The target was an ABM domain-containing protein from Teratosphaeriaceae.

Target sequence: MAALMCTRPLRQFSIPPTPSIRSPSYRSIQIRPLLTTHKMSNQEVHIIAIIYPEPGKKADRLKELLKPMCKDVHSKEDYTLSYIMTEQLDSENPDIVMIETYKDKDAATRHTKEPHFKELFGTFEKEGLMRQPPYLAQTTSKAGFERDRKFFS

Starting minibinder sequence: DEGSLRVRIRIDGEDIRLDILAPSPLADEGERELVHLARMNPGAAILRMYVRSIARRFYPELADGEIEVESHEDDGVTEVTATIRPPRQ

Computed backbone of the complex, before any changes:
Amino acid sequence: MAALMCTRPLRQFSIPPTPSIRSPSYRSIQIRPLLTTHKMSNQEVHIIAIIYPEPGKKADRLKELLKPMCKDVHSKEDYTLSYIMTEQLDSENPDIVMIETYKDKDAATRHTKEPHFKELFGTFEKEGLMRQPPYLAQTTSKAGFERDRKFFS
Amino acid sequence: DEGSLRVRIRIDGEDIRLDILAPSPLADEGERELVHLARMNPGAAILRMYVRSIARRFYPELADGEIEVESHEDDGVTEVTATIRPPRQ
Repeated sequence: MAALMCTRPLRQFSIPPTPSIRSPSYRSIQIRPLLTTHKMSNQEVHIIAIIYPEPGKKADRLKELLKPMCKDVHSKEDYTLSYIMTEQLDSENPDIVMIETYKDKDAATRHTKEPHFKELFGTFEKEGLMRQPPYLAQTTSKAGFERDRKFFS
Repeated sequence: DEGSLRVRIRIDGEDIRLDILAPSPLADEGERELVHLARMNPGAAILRMYVRSIARRFYPELADGEIEVESHEDDGVTEVTATIRPPRQ
């Protein structure tokens, strides 16, 4: 009975999945420190962070969370010299650009380890509020002026 | 382990080591992003977000996996590890 239906060949319809030849890729990268040993002990560090909200209600939620965060930074981080949430102009789904200045690089690093920082970005991830991770740039001043218009270089 | 993406950043003074275990070689773009991130001494929350993004772009089977993050600091050396595994191991 079973033999007449070509059961063995057709029963090979349960052909085992083609074995996938997967080898884990393992890389260990020493990130070179010699691209200038920045003597950053007493230089202010600026951060440009671009936050990419999901559109609609999620963008609204993300912005509502950032307002108390700005307040926490102002009250709890005496090492943070400025911390400004800005919103892209003329966009249907505006990105948020954080413009931040810290006393030095250690301060900029400390900011990312604060409980209020961890809670904020934990919430961003848990609620899926961003369409991609933030763009982050750590910078130091090279030339220009600020609101006092005193030129430096 | 099998099929996982794991990213570890170890910082010891100016020595920064980035370790990447992935189901297949990570695209150059993703590696460049992680190198850039590592220079900034990221905390666990930021590393978690980057690992999710890399999984979504380069390892679709991991896109919705749970991410475990571990942080260790001992004697001035910091180490942050994020691991994402396939759902329903």

All structures and outcomes here came from computational prediction of the binding interface, and none was measured.

## Round 1: position 24

The first mutation was S to E at position 24, in a binder loop where the serine only grazed target S25. When it was introduced, predicted binding stayed steady, and the starting design remained the parent, the best design so far. The glutamate brushed target S23 and S25, apparently too lightly for its charge to matter.

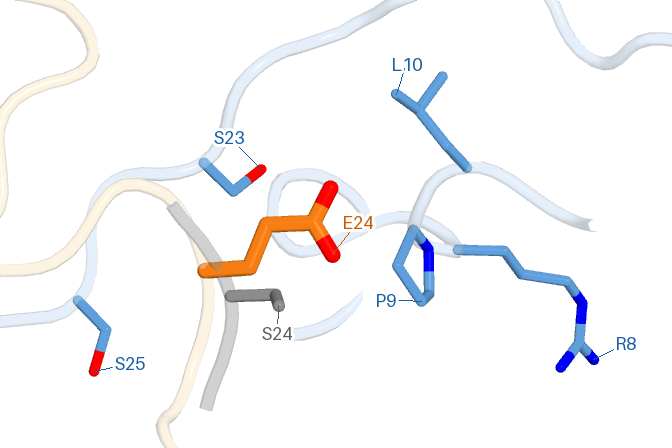
S to E at position 24 near target S23 and S25, with the old side chain gray, the new one orange and target residues blue. Only one of the repeated predictions is pictured each time, with dashes for its possible hydrogen bonds; the description keeps to bonds found in a majority of the models.

## Round 2: positions 14, 15, 18 and 41

This round combined E to K at position 14, D to L at 15, L to I at 18 and N to K at 41. Binder E14 had lain at the edge of target P33 and T37, and D15 had skimmed target Q30. Binder L18, in strand 2, had met target I29 through both backbone hydrogen bonding and its side chain, while N41 had rested on target T109.

With these in place, the binder was predicted to underperform the parent by a wide margin. It had no reliable placement on the target, so no new contacts could be read. The added positive charge may have suited an arginine- and lysine-bearing surface poorly, but no mutation was isolated.

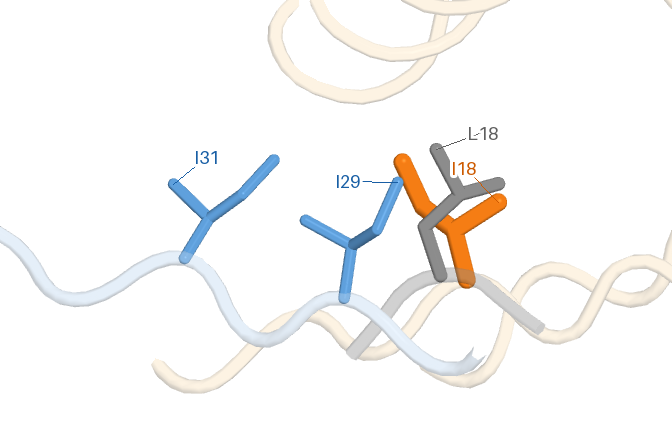
L to I at position 18, with target I29 and I31.

## Round 3: position 15

The mutation was D to E at position 15, where the binder's aspartate had only just reached target Q30. Binding held steady, per the model, and the parent was kept. Glutamate made the same faint contact, suggesting that a longer acid had nothing more to reach.

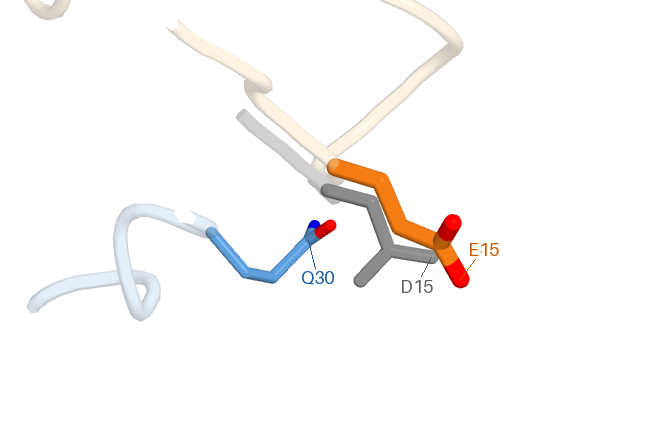
D to E at position 15, beside target Q30.

## Round 4: positions 18, 25, 31 and 50

The mutations were L to E at position 18, P to N at 25, E to Q at 31 and Y to L at 50. Binder L18 had lain against target I29, and P25 against target S25. Binder E31 had touched target I29 and formed a salt bridge with target R27. Binder Y50 had covered target P133 and hydrogen-bonded to the backbone of target P134.

Computed against the parent, the outcome was strongly negative for binding, and the model could not settle on a bound arrangement. Plausible causes included a charge placed against hydrophobic I29, the neutralized partner of R27 and the missing tyrosine hydroxyl, though their shares could not be separated.

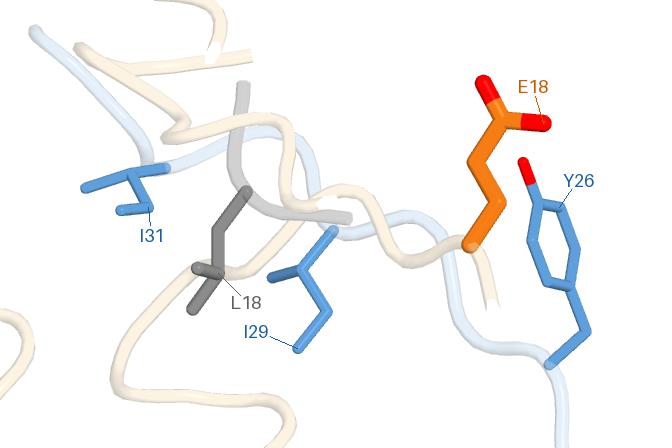
L to E at position 18, laid onto the earlier design's pose, with target Y26, I29 and I31.

## Round 5: position 45

The mutation was A to T at position 45, in binder helix 2, where alanine had sat against target F121. Introducing it gave tighter predicted binding, and the variant became the parent. Threonine still met F121, while neighboring binder I46 lost its contact with that ring. A slightly larger, branched side chain may have fitted the aromatic surface more closely, although the contacts alone did not explain the gain.

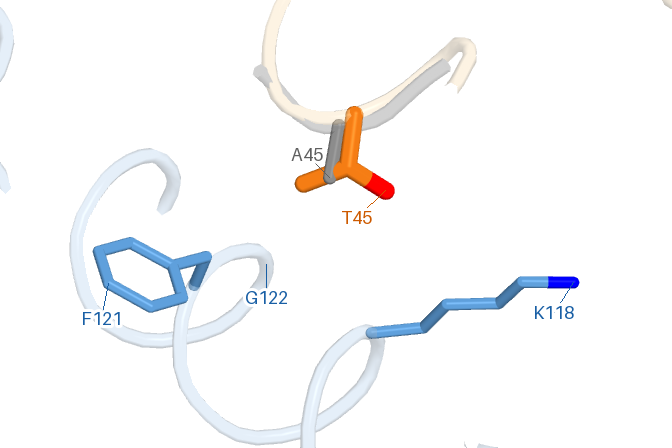
A to T at position 45, with target K118, F121 and G122.

## Round 6: position 40

The mutation was M to G at position 40, in binder helix 1, where methionine had lain across target L136 and Q138. With glycine in place, the binder underperformed the parent in the prediction, and M40 was retained.

Glycine scarcely reached Q138, and binder N41 lost target T109. New contacts from binder I46 to target F121 and from M49 to target P133 did not compensate. Removing the side chain probably uncovered hydrophobic L136, and glycine may also have loosened the helix.

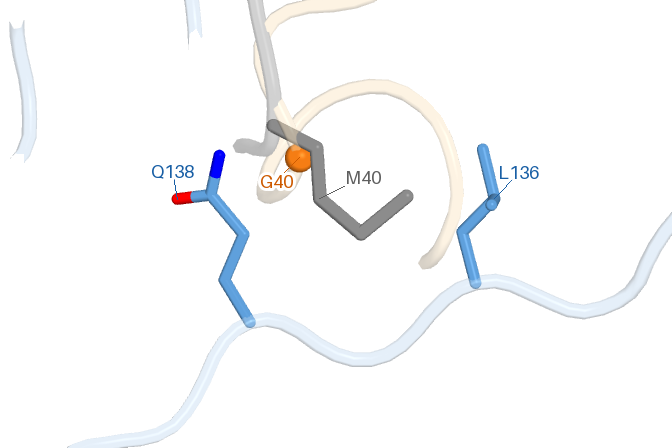
M to G at position 40, with target L136 and Q138.

## Round 7: position 21

This round tried L to W at position 21, in binder strand 2, where leucine had leaned on target Y26. Modelled binding held steady, so the parent stayed. Tryptophan leaned on the same tyrosine, which suggested room for a large ring but no particular reward for it.

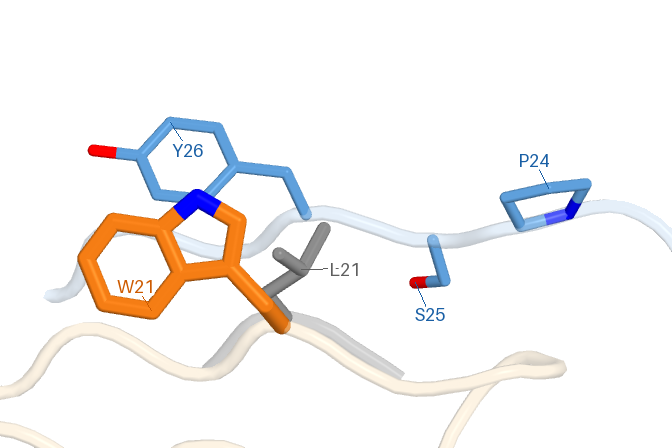
L to W at position 21, with target P24, S25 and Y26.

## Round 8: position 14

The mutation was E to T at position 14. In this parent, the binder's glutamate had contacted target P33 and hydrogen-bonded to target H38. The computed outcome was flat for binding, and the mutation was not kept. Threonine retained P33 without the hydrogen bond, so that bond probably contributed little.

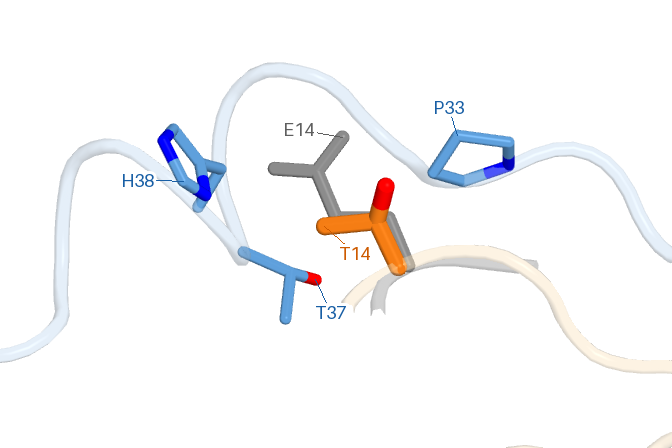
E to T at position 14, with target P33, T37 and H38.

## Round 9: position 22

The mutation was A to S at position 22, where binder strand 2 was hydrogen-bonded to target S25, backbone to backbone. Its introduction left predicted binding steady and the parent unchanged. Serine preserved the pairing, as might be expected when one small side chain replaces another at a main-chain contact.

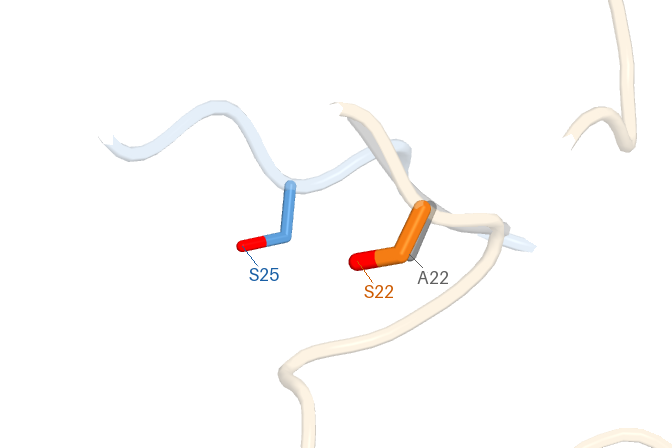
A to S at position 22, beside target S25.

## Round 10: position 36

The mutation was H to R at position 36, in binder helix 1, where histidine had hydrogen-bonded to the backbone of target L136. With arginine in place, the binder was predicted to outperform the parent, and it took over that role.

Arginine kept the bond to L136, and it also lay against target Y135 and hydrogen-bonded to it. Its length and multiple hydrogen-bond donors likely let it engage both residues along this target strand.

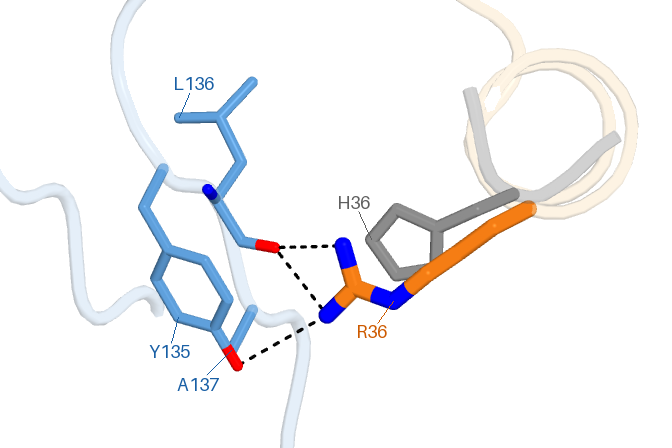
H to R at position 36, with target Y135, L136 and A137.

## Round 11: position 24

S to E at position 24 was tried on the new parent, whose serine still only brushed target S25. Binding held steady, per the model, and serine stayed. The glutamate came near target R22 and S25 but formed no salt bridge, so proximity to an opposite charge seemed insufficient.

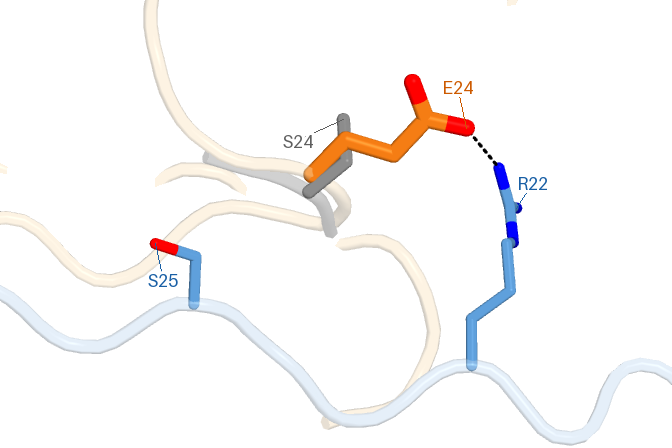
S to E at position 24, with target R22 and S25.

## Round 12: position 19

The mutation was D to N at position 19, where the binder's aspartate had nestled against target Y26 and S28 and hydrogen-bonded to both. Against the parent, the computed outcome was flat for binding, and D19 remained. Asparagine reproduced these contacts, implying that shape and hydrogen bonding counted for more than charge here.

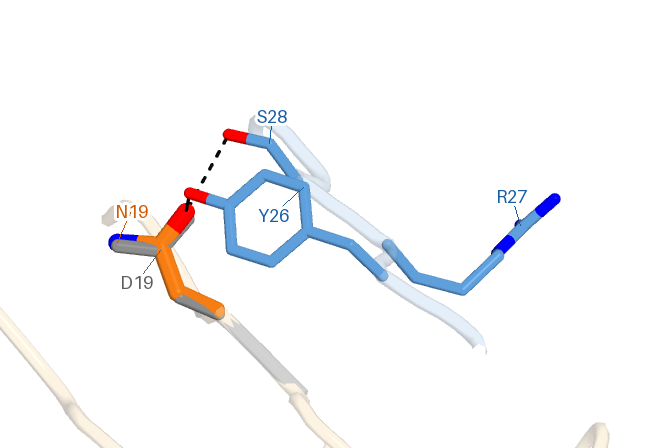
D to N at position 19, with target Y26, R27 and S28.

## Round 13: positions 18, 22, 41 and 53

This round combined L to M at position 18, A to T at 22, N to A at 41 and S to W at 53. Binder L18 and A22 had paired with the backbones of target I29 and S25, with L18 adding side-chain contact. Binder N41 had touched target T109, and S53 had touched target P133. Introducing the set gave much looser predicted binding, and it was discarded.

The backbone pairing survived, but binder M18 lost the side-chain contact with I29, and A41 merely grazed target T112. Binder W53 spread over target Q132 and P133. Elsewhere, binder L21 left target Y26, M49 left target P134, and R36 lost its hydrogen bond to target Y135. Such scattered losses suggested a shifted fit that could not be traced to any one mutation.

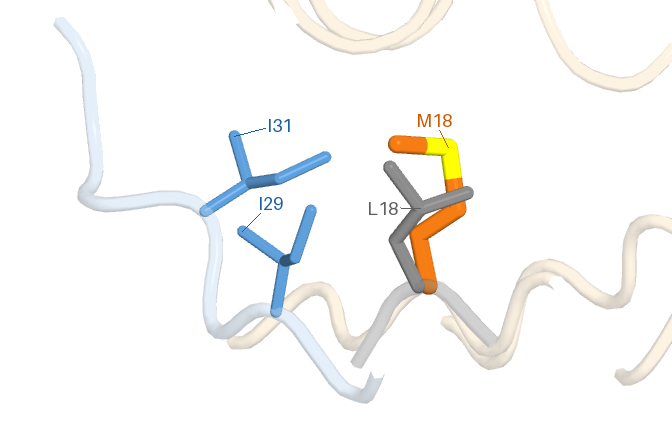
L to M at position 18, with the old binder laid onto the new pose beside target I29 and I31.

## Round 14: positions 14, 17, 31 and 46

The mutations were E to I at position 14, R to F at 17, E to D at 31 and I to N at 46. Binder E14 had lightly touched target P33 and H38, and R17 had hydrogen-bonded to target S28 and Q30. Binder E31 had bridged to target R27 and contacted target I29, while I46 had sat against target F117 and L136.

With these in place, the binder was predicted to fall far short of the parent, and it had no dependable bound position. Phenylalanine could not supply arginine's side-chain hydrogen bonds, aspartate may have been too short for R27, and asparagine was a polar replacement in a hydrophobic patch. Any of these could have contributed.

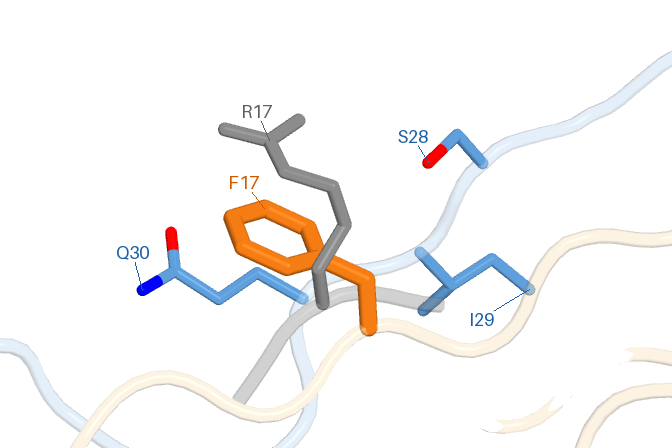
R to F at position 17, with target S28, I29 and Q30.

## Round 15: positions 16, 20, 36 and 50

This round tried I to Y at positions 16 and 20, R to F at 36 and Y to M at 50. Binder I16 had made backbone hydrogen bonds with target Q30 and I31 and leaned on I31, while I20 had paired with the backbone of target R27. Binder R36 had engaged target Y135 and L136, and Y50 had engaged target P133 and P134.

Modelled binding dropped sharply, with no trustworthy docking, and the parent stood. The tyrosines may have crowded the strand pairing, and the replacements at 36 and 50 lacked the groups that had bonded to the target's backbone. These possibilities were not tested separately.

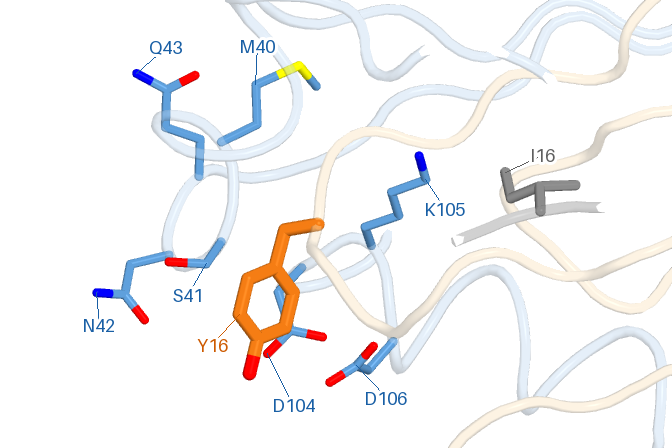
I to Y at position 16, laid onto the earlier design's pose, with target residues including M40, Q43 and K105.

## Round 16: positions 21, 44, 71 and 80

The mutations were L to W at position 21, A to P at 44, S to E at 71 and V to T at 80. Binder L21 had rested on target Y26, while A44, S71 and V80 had made no consistent target contact. Computed against the parent, the outcome was positive for binding, and all four were carried forward.

Binder E71, in strand 3, lay against target K113 and formed a salt bridge with it. Binder P44 grazed the same lysine, W21 stayed on Y26, and T80 remained without a steady contact. Binder M40 and N41 gained backbone hydrogen bonds with target Q138 and T109, respectively, and I46 reached target T112, while R48 lost its packing against target E125.

The new charge pair was an appealing explanation, especially as W21 alone had been neutral in round 7. However, proline might also have steadied the start of helix 2, and neither idea was tested alone.

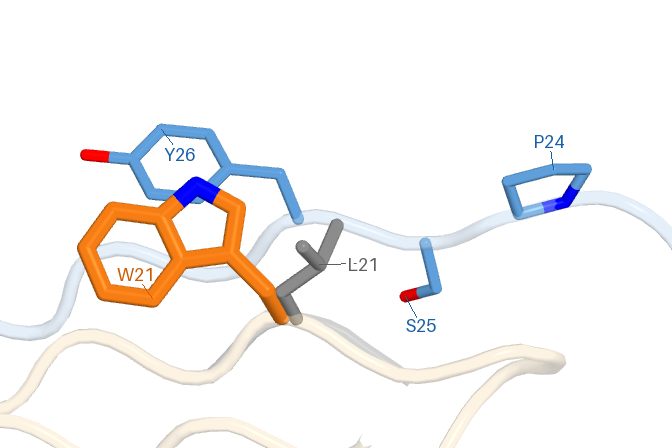
L to W at position 21, alongside target P24, S25 and Y26.

## Round 17: position 14

The mutation was E to D at position 14, where the binder's glutamate had rested on target P33. With the shorter acid introduced, predicted binding was steady, and E14 stayed. Aspartate hardly reached P33, and binder P42 gained a backbone hydrogen bond with target T112. As with threonine earlier, this loop position seemed to matter little.

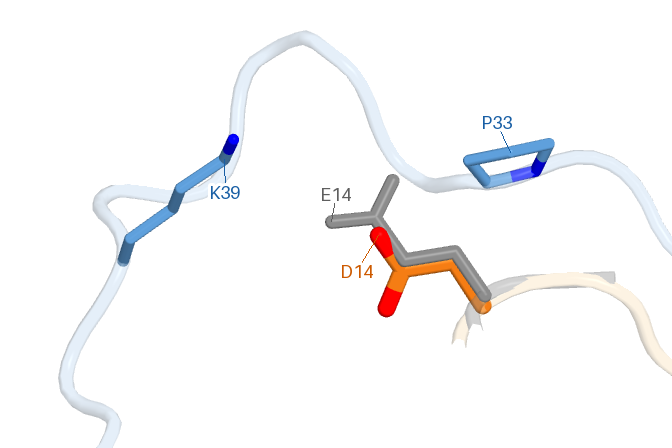
D replacing E at position 14, with target P33 and K39.

## Round 18: position 24

The mutation was S to E at position 24, where this parent's serine had skimmed target S23 and S25. With it in place, the binder matched the parent in the prediction and did not replace it. The glutamate brushed target R22, S23 and S25. Binder E14 gained a hydrogen bond to target H38, while E61 lost its salt bridge with target R22. Glutamate at 24 again appeared to find no firm partner.

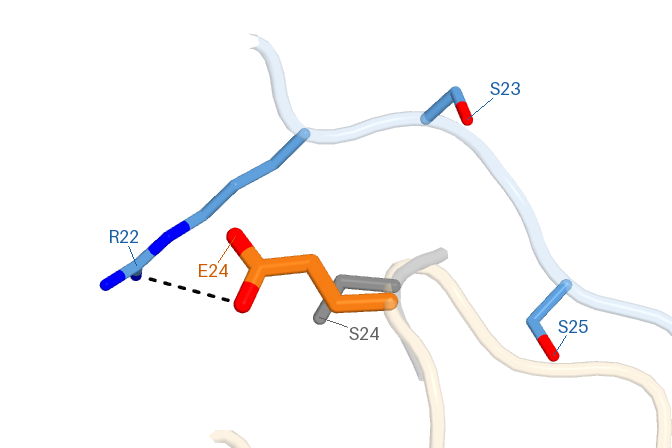
S to E at position 24, with target R22, S23 and S25.

## The resulting design

The best design was the one from round 16. It carried T45, R36, W21, P44, E71 and T80, had a confidently modelled interface, and was predicted to bind far better than the start.

Final sequence: DEGSLRVRIRIDGEDIRLDIWAPSPLADEGERELVRLARMNPGPTILRMYVRSIARRFYPELADGEIEVEEHEDDGVTETTATIRPPRQ

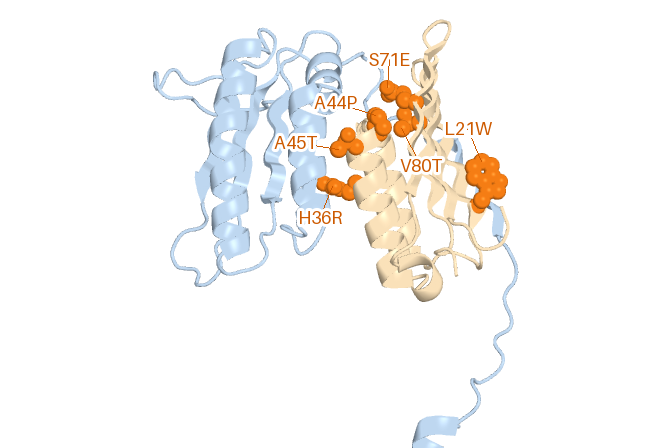
The whole final complex, with the target pale blue, the binder pale orange and the side chains that differ from the start as orange spheres.

## What the target wanted

The predictions favored a binder strand, positions 16 to 22, paired backbone to backbone with target S25 through I31. Aliphatic binder I16 and L18 covered target I31 and I29, and E31 supplied an acid for target R27. Against target Y26, position 19 accepted aspartate or asparagine, and position 21 leucine or tryptophan.

On the binder helices, single mutations gave the clearest preferences: arginine over histidine at 36 for target Y135 and L136, methionine over glycine at 40 for target L136 and Q138, and threonine over alanine at 45 for target F121. Hydrophobic binder I46 and M49 covered the patch around target F117 and F121, and Y50 offered a ring and hydroxyl to target P133 and P134. Binder E71, R48 and E61 paired with target K113, E125 and R22, respectively, though their individual value was untested.

The single mutations at binder positions 14, 15, 22 and 24 offered no predicted gain. The predictions argued against removing the side chain at 40 and against changing several established contacts together. Every variant altering binder L18, E31, N41 or Y50 was predicted to bind far worse, but always alongside other mutations, so these residues were worth preserving without any being shown to be essential.